Designing a nanobody against a Bacteroidota copper-binding protein

A methionine, set between a threonine and a proline on a strand, marks the site on this copper-binding protein from Bacteroidota. More methionines lie around it, and aspartates add negative charge nearby. The binder is a 115-residue nanobody. All structures and binding changes here are computed by a model, not measured.

The target sequence is: MIRRSLLPILLIFGIAGCGPKFEEAEPITDVRVYDGGVGIIIDLVADGQMAVVQHDEIPGFMMAMTMPFGLREDSIRKAIAVGDSIAFDVSFDGIDSWISRVSVLKRP

The starting nanobody is: EVQLVESGGGLVQAGESLRLSCAASGSTSGIVMTGWYRQPPGKQREGVAAISSKGETSYAESVKGRFAISKANAKNTVYLQMNSLRPEDTAVYYCKVWMARRSYWGQGTQVTVSS

This is the structural model for those sequences.
């Protein structure tokens, strides 16, 4: 009775509701942090969970555009408002991007 | 859950046009914004255009004046009209949808522009 041989490999379910199996096999999402973001908050959407930012080039990440970024921390959500000029860091995990550090540079 | 299906890619000559479609299905009532990214051969994925639920648009500088993003709410579909295509527009184009707690990506559609 011994499928355990390579056990430390697999599984998966994780399968139908997961279970106490091999959680170590879950994908680890690499998060990259990009600093040097500067922009203006155009809108707060999704009940304050995202900010639409008209930003300058974010070095290594994105050219100048107007794009939404997640807001995952209450401290960041409470620090900003529509119309603010901000300096910020973006964290990116390959799927989602969010503001992970912010400083308000100017308010209208 | 949201599923995205891109269509409309293909092979065209420089100067020609294509229209990409991104049809969303599933639990679509929470979509905040939809956009297009592209990944040129051997390069990182980059933003191209986006449209908010209110219809506000944004574009990468390299495509302004040539590309237009639009949406048909009744069809849960977002379009990217690509005019005056150049060889450097060659890429896999991906649709992305932003919802409050996560984003969803399509599988991509190839656009190839020959000189």
């Amino acid at each position: 009775m011994i499928r355990r041989s390579l056990l430390p490999i697999l599984l998966i379910f994780g399968i139908a509701g997961c279970g106490p199996k091999f959680e170590e096999a879950e994908p680890i999402t690499d998060v990259r942090v990009y600093d040097g973001g500067v922009g203006i908050i155009i809108d707060l959407v999704a009940d304050g969970q995202m900010a639409v930012v008209q930003h300058d080039e974010i070095p290594g990440f994105m050219m100048a555009m107007t794009m939404p970024f997640g807001l995952r921390e209450d401290s960041i959500r409470k620090a900003i408002a529509v119309g603010d000029s901000i300096a910020f860091d973006v964290s990116f995990d390959g799927i989602d991007s969010w503001i992970s550090r912010v400083s308000v540079l100017k308010r209208p | 859950e949201v599923q995205l299906v891109e269509s409309g890619g293909g092979l065209v000559q420089a100067g020609e046009s294509l229209r990409l479609s991104c049809a969303a299905s599933g639990s679509t009532s929470g979509i905040v914004m939809t956009g297009w990214y592209r990944q040129p051969p051997g390069k990182q994925r980059e933003g191209v255009a986006a449209i908010s639920s209110k219809g506000e648009t944004s574009y990468a500088e390299s495509v302004k004046g040539r590309f237009a993003i639009s949406k048909a709410n009744a069809k849960n579909t977002v379009y990217l009209q690509m005019n005056s295509l150049r060889p450097e527009d060659t890429a896999v184009y991906y649709c992305k949808v932003w919802m409050a707690r996560r984003s969803y990506w399509g599988q991509g559609t190839q656009v190839t522009v020959s000189s």

Numbering runs sequentially along each chain, without an antibody scheme. Initially, the binder's Trp98 in CDR3 rests on the target's Met50, Met67 and Pro68. The binder's Ser58 and Ser103 hydrogen-bond to the target's Thr66 and Asp96 respectively, and its Lys54 forms a salt bridge with the target's Asp43. Each trial modifies the parent, meaning the best design so far.

Trial 1. Y59K/S103R versus the parent: far weaker predicted binding. In the parent, Tyr59 of CDR2 grazes the target's Ala64 and Met65, while Ser103 of CDR3 bonds to its Asp96. The variant has no reliable pose. Arginine might seem a natural partner for aspartate, but either replacement could cause the loss.

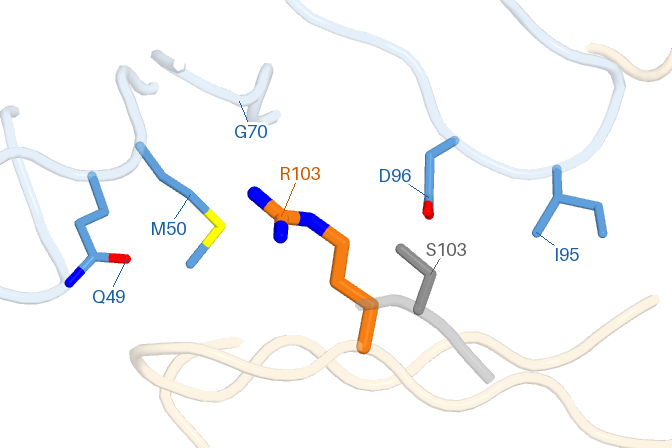
S103R near the target's Met50, Ile95 and Asp96, with the old side chain gray, the new one orange and target residues blue. Here and below, any dashes link polar atoms that lie close in one sampled model; the text follows the consensus of the predictions, so the two can differ.

Trial 2. S103G leaves the binder neither more nor less potent in predicted binding. Glycine gives up the side-chain hydrogen bond to the target's Asp96 but keeps the backbone one, and the binder's Val32 leaves the target's Met50. The hydroxyl appears dispensable here. The starting design remains the parent.

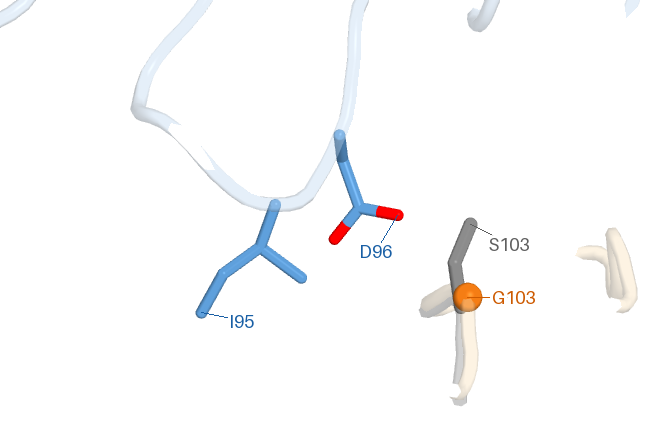
S103G beside the target's Ile95 and Asp96.

Trial 3. For W98F/S103G, the bottom line is improved predicted binding. Phenylalanine covers the target's Met50, Met67 and Pro68 as tryptophan does, and Gly103 keeps its backbone bond. The binder's Val32 again leaves Met50, but its Lys96 gains a salt bridge to the target's Asp96. Since S103G alone is neutral, the smaller ring probably makes the difference, at least alongside glycine. Both replacements carry forward.

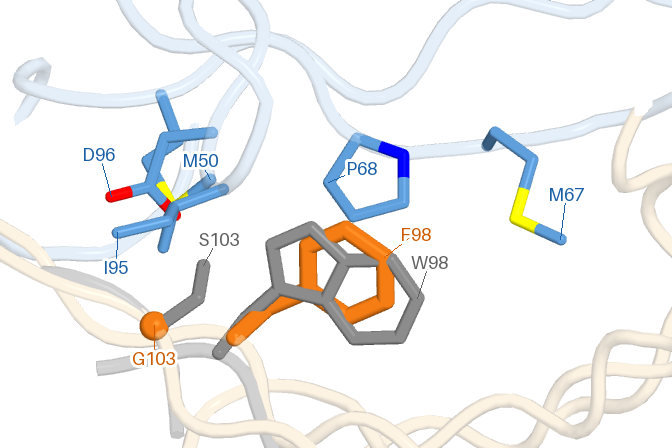
W98F/S103G with the target's Met50, Met67, Pro68, Ile95 and Asp96.

Trial 4. When you put R102G into the binder, predicted affinity falls. This CDR3 position only brushes the target's Asp96 before and after, so the contacts do not explain the loss. Arginine may offer longer-range attraction or help shape the loop.

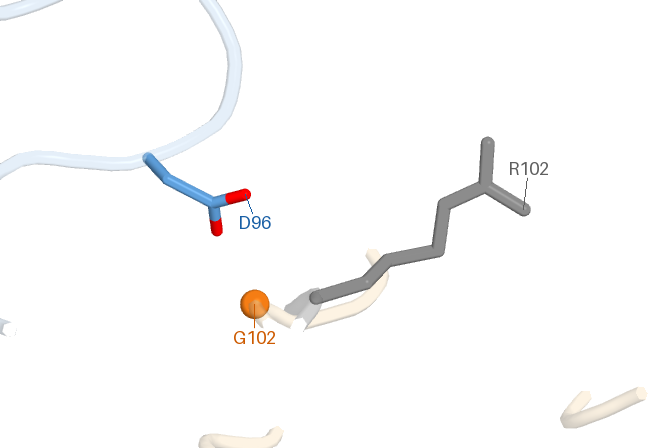
R102G near the target's Asp96.

Trial 5. The set S58G/G103D is predicted to underperform the parent by a wide margin, with no dependable pose. Glycine removes the CDR2 side chain that lies against the target's Thr66 and bonds to its backbone. Aspartate brings negative charge to the position facing the target's Asp96. Either could be responsible.

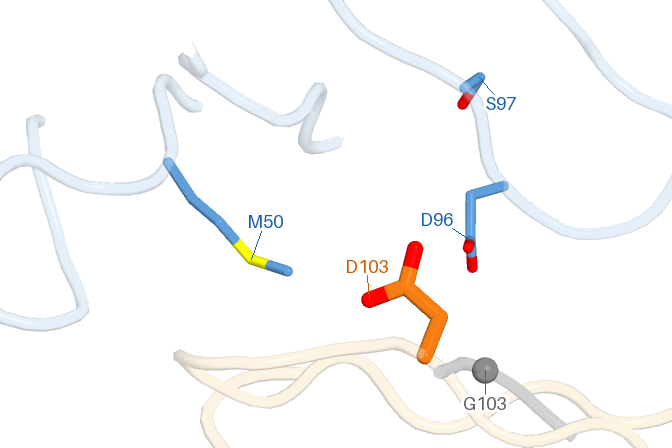
G103D near the target's Met50, Asp96 and Ser97.

Trial 6. G103A against the parent: much weaker computed binding. Adding just a methyl group costs the backbone bond to the target's Asp96. The binder's Lys54 also loses the target's Asp43, and its Ala100 loses the target's Gln49. Serine can keep that backbone bond, so size alone is no explanation; a nonpolar group may sit poorly beside the carboxylate.

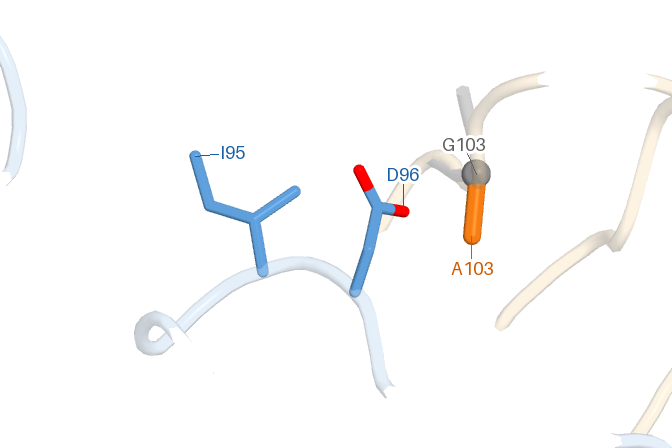
G103A beside the target's Ile95 and Asp96.

Trial 7. S58G/R101N renders the binder far less potent in predicted binding. The parent's Ser58 engages the target's Thr66, while its Arg101 in CDR3 only skims the target's Asp96. No convincing pose emerges. Both variants carrying Gly58 fare badly, which casts suspicion on it, but neither isolates it.

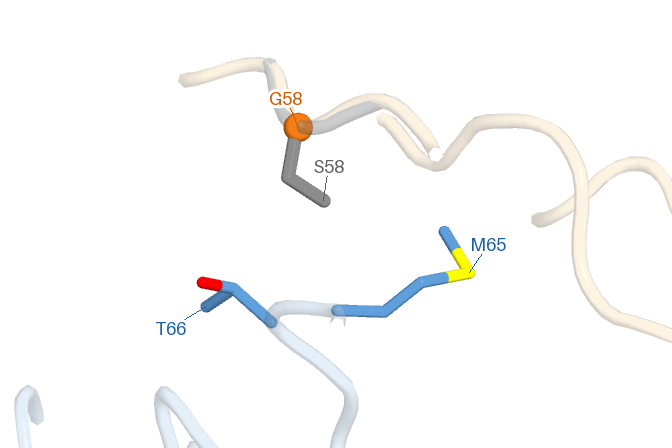
S58G near the target's Met65 and Thr66, with the variant laid onto the parent's pose.

Trial 8. The verdict on K54N/R101D is much poorer predicted binding. Asparagine in CDR2 cannot maintain lysine's salt bridge to the target's Asp43, and neither new residue holds a steady contact. The binder's Ala100 also leaves the target's Gln49. Making the binder more negative plausibly hurts at an acidic site, though the two effects cannot be separated.

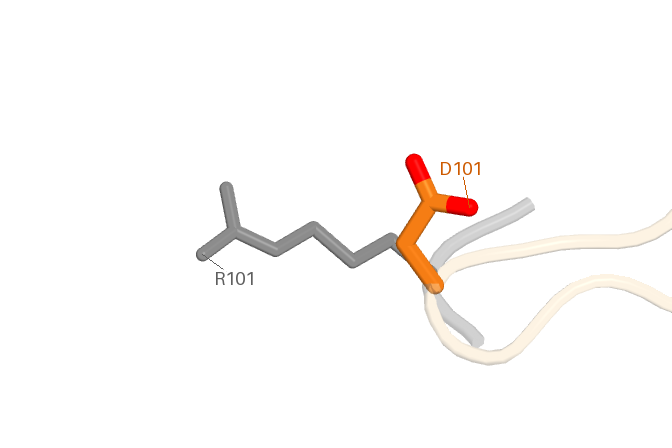
R101D, with the parent laid onto the new pose and no target residue close enough to draw.

Trial 9. With S58H in the binder, predicted affinity rises sharply. Histidine loses serine's hydrogen bond to the backbone of the target's Thr66 but still packs against that residue. The pose shifts, and the binder's framework Glu46 leaves the target's Met63. These losses do not explain the gain; the broad ring may cover the strand better or favor the new seating. His58 joins the parent.

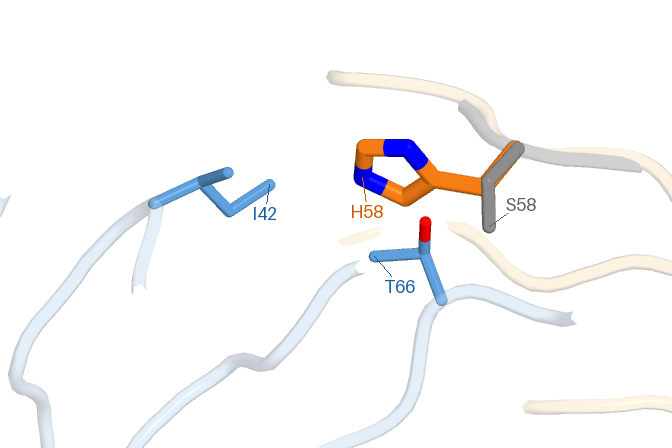
S58H with the target's Ile42 and Thr66, the parent laid onto the new pose.

Trial 10. F98V stands far below the parent in predicted binding. The parent's Phe98 spans the target's Met50, Met67 and Pro68, whereas the variant finds no reliable pose. Valine is hydrophobic too, but probably too short and branched to replace a flat ring lying against sulfur-containing side chains and proline.

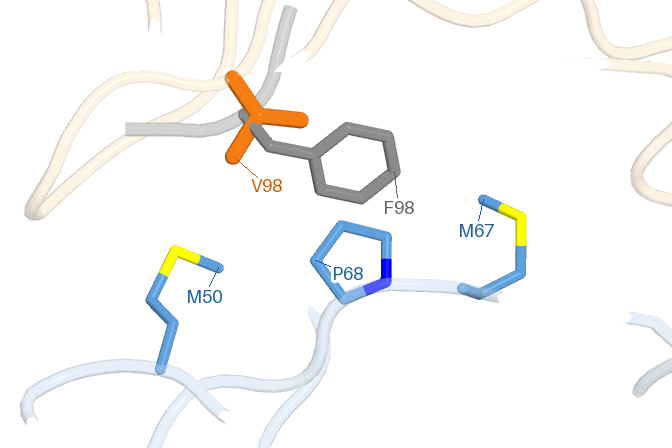
F98V with the target's Met50, Met67 and Pro68.

Trial 11. A50K/Y59T compared with the parent: far weaker in the model, without a trustworthy pose. In the parent, both CDR2 residues lightly touch the target's Met65, and Ala50 also its Thr66. A long, charged lysine may crowd this strand, or losing tyrosine may unsettle the binder's own structure.

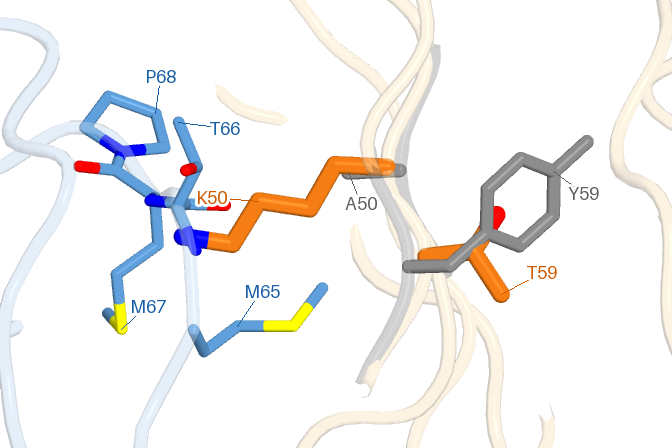
A50K/Y59T near the target's Met65 to Pro68, with the variant laid onto the parent's pose.

Trial 12. F98W/G103S makes the binder much less potent in predicted binding. These reversions leave His58 as the only change from the start. Tryptophan touches the target's Met50 and Pro68 but misses Met67, while serine regains its side-chain bond to the target's Asp96. The binder's Glu46 returns to Met63, but its Lys96 salt bridge and its Ala100 contact with Gln49 disappear. His58 apparently needs one or both of the earlier CDR3 replacements.

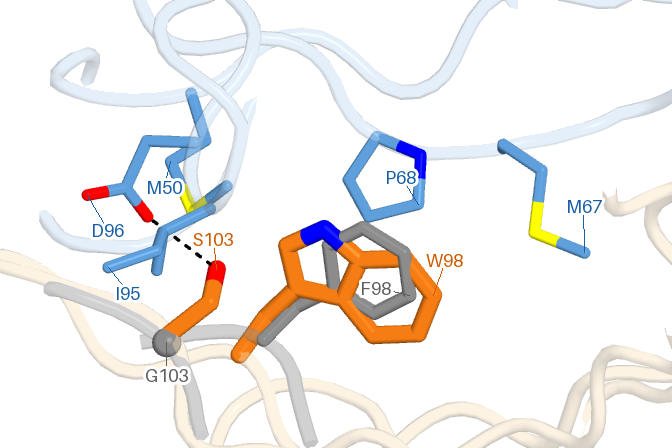
F98W/G103S with the target's Met50, Met67, Pro68, Ile95 and Asp96.

Trial 13. For M99L/A100I in CDR3, the result is much poorer predicted binding. Leucine, like methionine, hardly meets the target's Met50. Isoleucine keeps alanine's contact with the target's Gln49 and reaches its Ala46, while the binder's Val32 loses the target's Val45. The added bulk may displace CDR1, although leucine's share is unknown.

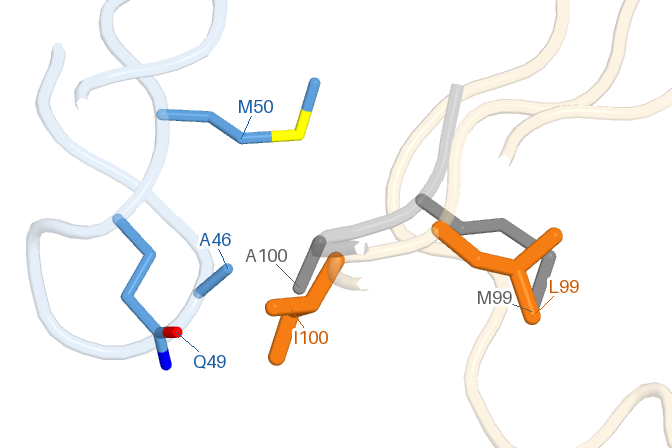
M99L/A100I near the target's Ala46, Gln49 and Met50.

Trial 14. When you put F98H into the binder, predicted affinity holds. Histidine keeps the target's Pro68 but not Met50 or Met67, and the binder's Glu46 regains the target's Met63. A flat ring of moderate size may therefore matter more than any particular methionine contact. The parent keeps Phe98.

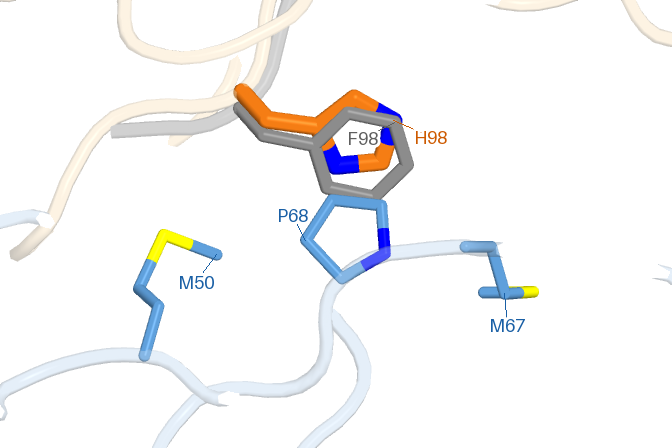
F98H with the target's Met50, Met67 and Pro68.

Trial 15. R102L is predicted to fall well short of the parent. In the parent's current pose, Arg102 lies against the target's Ile95; leucine merely grazes the target's Asp96. The pose moves, separating the binder's Lys54 from Asp43 and its Phe98 from Met67. Arginine's length and charge may help seat the binder in a way that neither leucine nor glycine can.

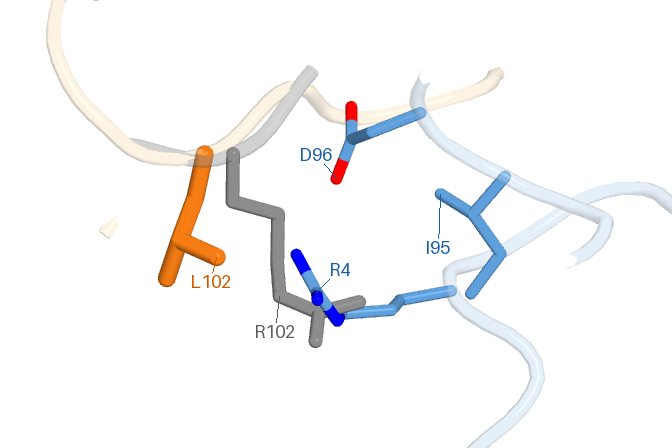
R102L with the target's Arg4, Ile95 and Asp96.

Trial 16. M99D/R102V versus the parent: far weaker predicted binding. Position 99 stays marginal to the target's Met50, and valine loses arginine's hold on the target's Ile95. As the pose shifts, the binder's Glu46 gains Met63 and its Phe98 loses Met67. This echoes R102L, but the new aspartate may also contribute.

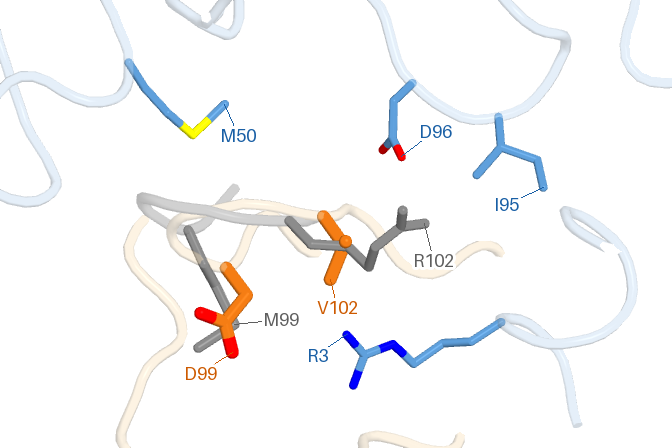
M99D/R102V with the target's Arg3, Met50, Ile95 and Asp96.

Trial 17. V32S renders the binder far less potent in computed binding. This CDR1 valine sits against the target's Val45 and Ala46, while serine reaches only Val45. A small polar side chain is probably a poor cover for this nonpolar patch.

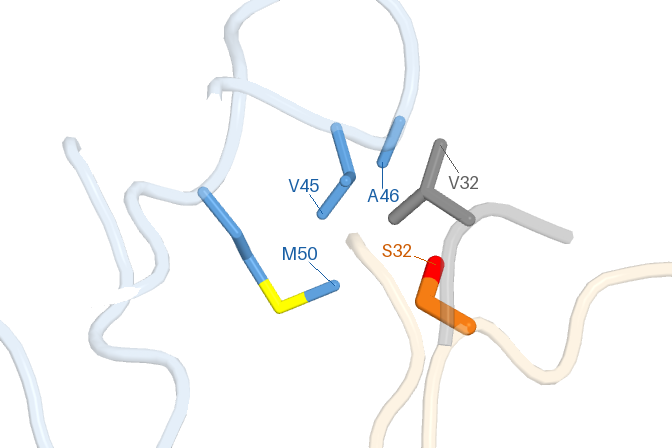
V32S near the target's Val45, Ala46 and Met50.

Trial 18. The bottom line on G103S is poorer predicted binding. Serine adds a side-chain hydrogen bond to the target's Asp96, but the binder's Lys96 loses its salt bridge there. The binder's framework Trp105 also loses its packing on the target's Ile95 and its bond to that backbone. Serine may compete with lysine for the aspartate. An exchange that is neutral in the starting design thus matters alongside Phe98 and His58. The loss is smaller than in trial 12, suggesting that Trp98 carries its own cost.

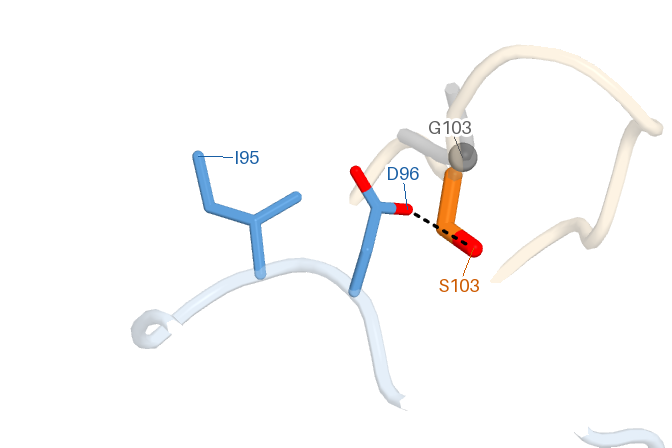
G103S beside the target's Ile95 and Asp96.

Trial 19. With F98R in the binder, predicted affinity drops steeply, and no credible pose remains. A flexible, charged chain replaces the ring over the target's Met50, Met67 and Pro68. Histidine shows that some polarity is tolerated, so arginine's length and full charge are the likelier problems.

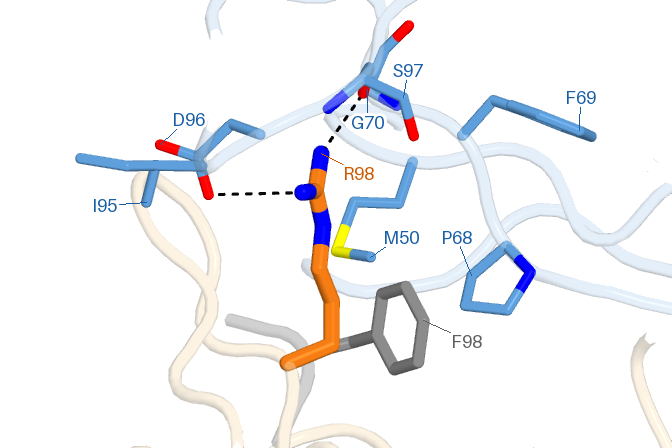
F98R with the target's Met50, Pro68, Phe69, Ile95 and Asp96.

The best design comes from trial 9 and carries S58H/W98F/S103G. It is predicted to bind far better than the start, with a confidently modelled interface.

Its sequence is: EVQLVESGGGLVQAGESLRLSCAASGSTSGIVMTGWYRQPPGKQREGVAAISSKGETHYAESVKGRFAISKANAKNTVYLQMNSLRPEDTAVYYCKVFMARRGYWGQGTQVTVSS

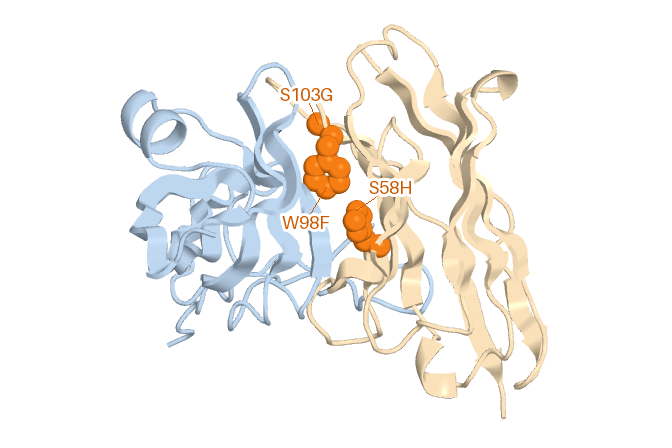
The final complex, with the target pale blue, the binder pale orange and side chains that differ from the start as orange spheres.

What does this target want? The predictions favor a moderately sized aromatic ring, phenylalanine or histidine, at binder position 98 over the target's Pro68 and neighboring methionines. They favor histidine at 58 against the target's Thr66, and nonpolar valine at 32 against its Val45 and Ala46.

Around the target's Ile95 and Asp96, they favor arginine at binder position 102 and glycine at 103, which bonds through its backbone and seems to leave room for the binder's Lys96 and Trp105. The binder's Lys54 opposite Asp43 and small Ala100 beside Gln49 also look worth keeping, though each is changed only within a pair.

The predictions argue against valine, arginine or tryptophan at 98, serine at 32, glycine or leucine at 102, and alanine or serine at 103. Added acidic residues in CDR3 and glycine at 58 look unfavorable too, on weaker evidence from paired replacements. Finally, avoid adding a hydrogen bond at the expense of neighboring contacts, since the model prefers the design that gives up both serine side-chain bonds.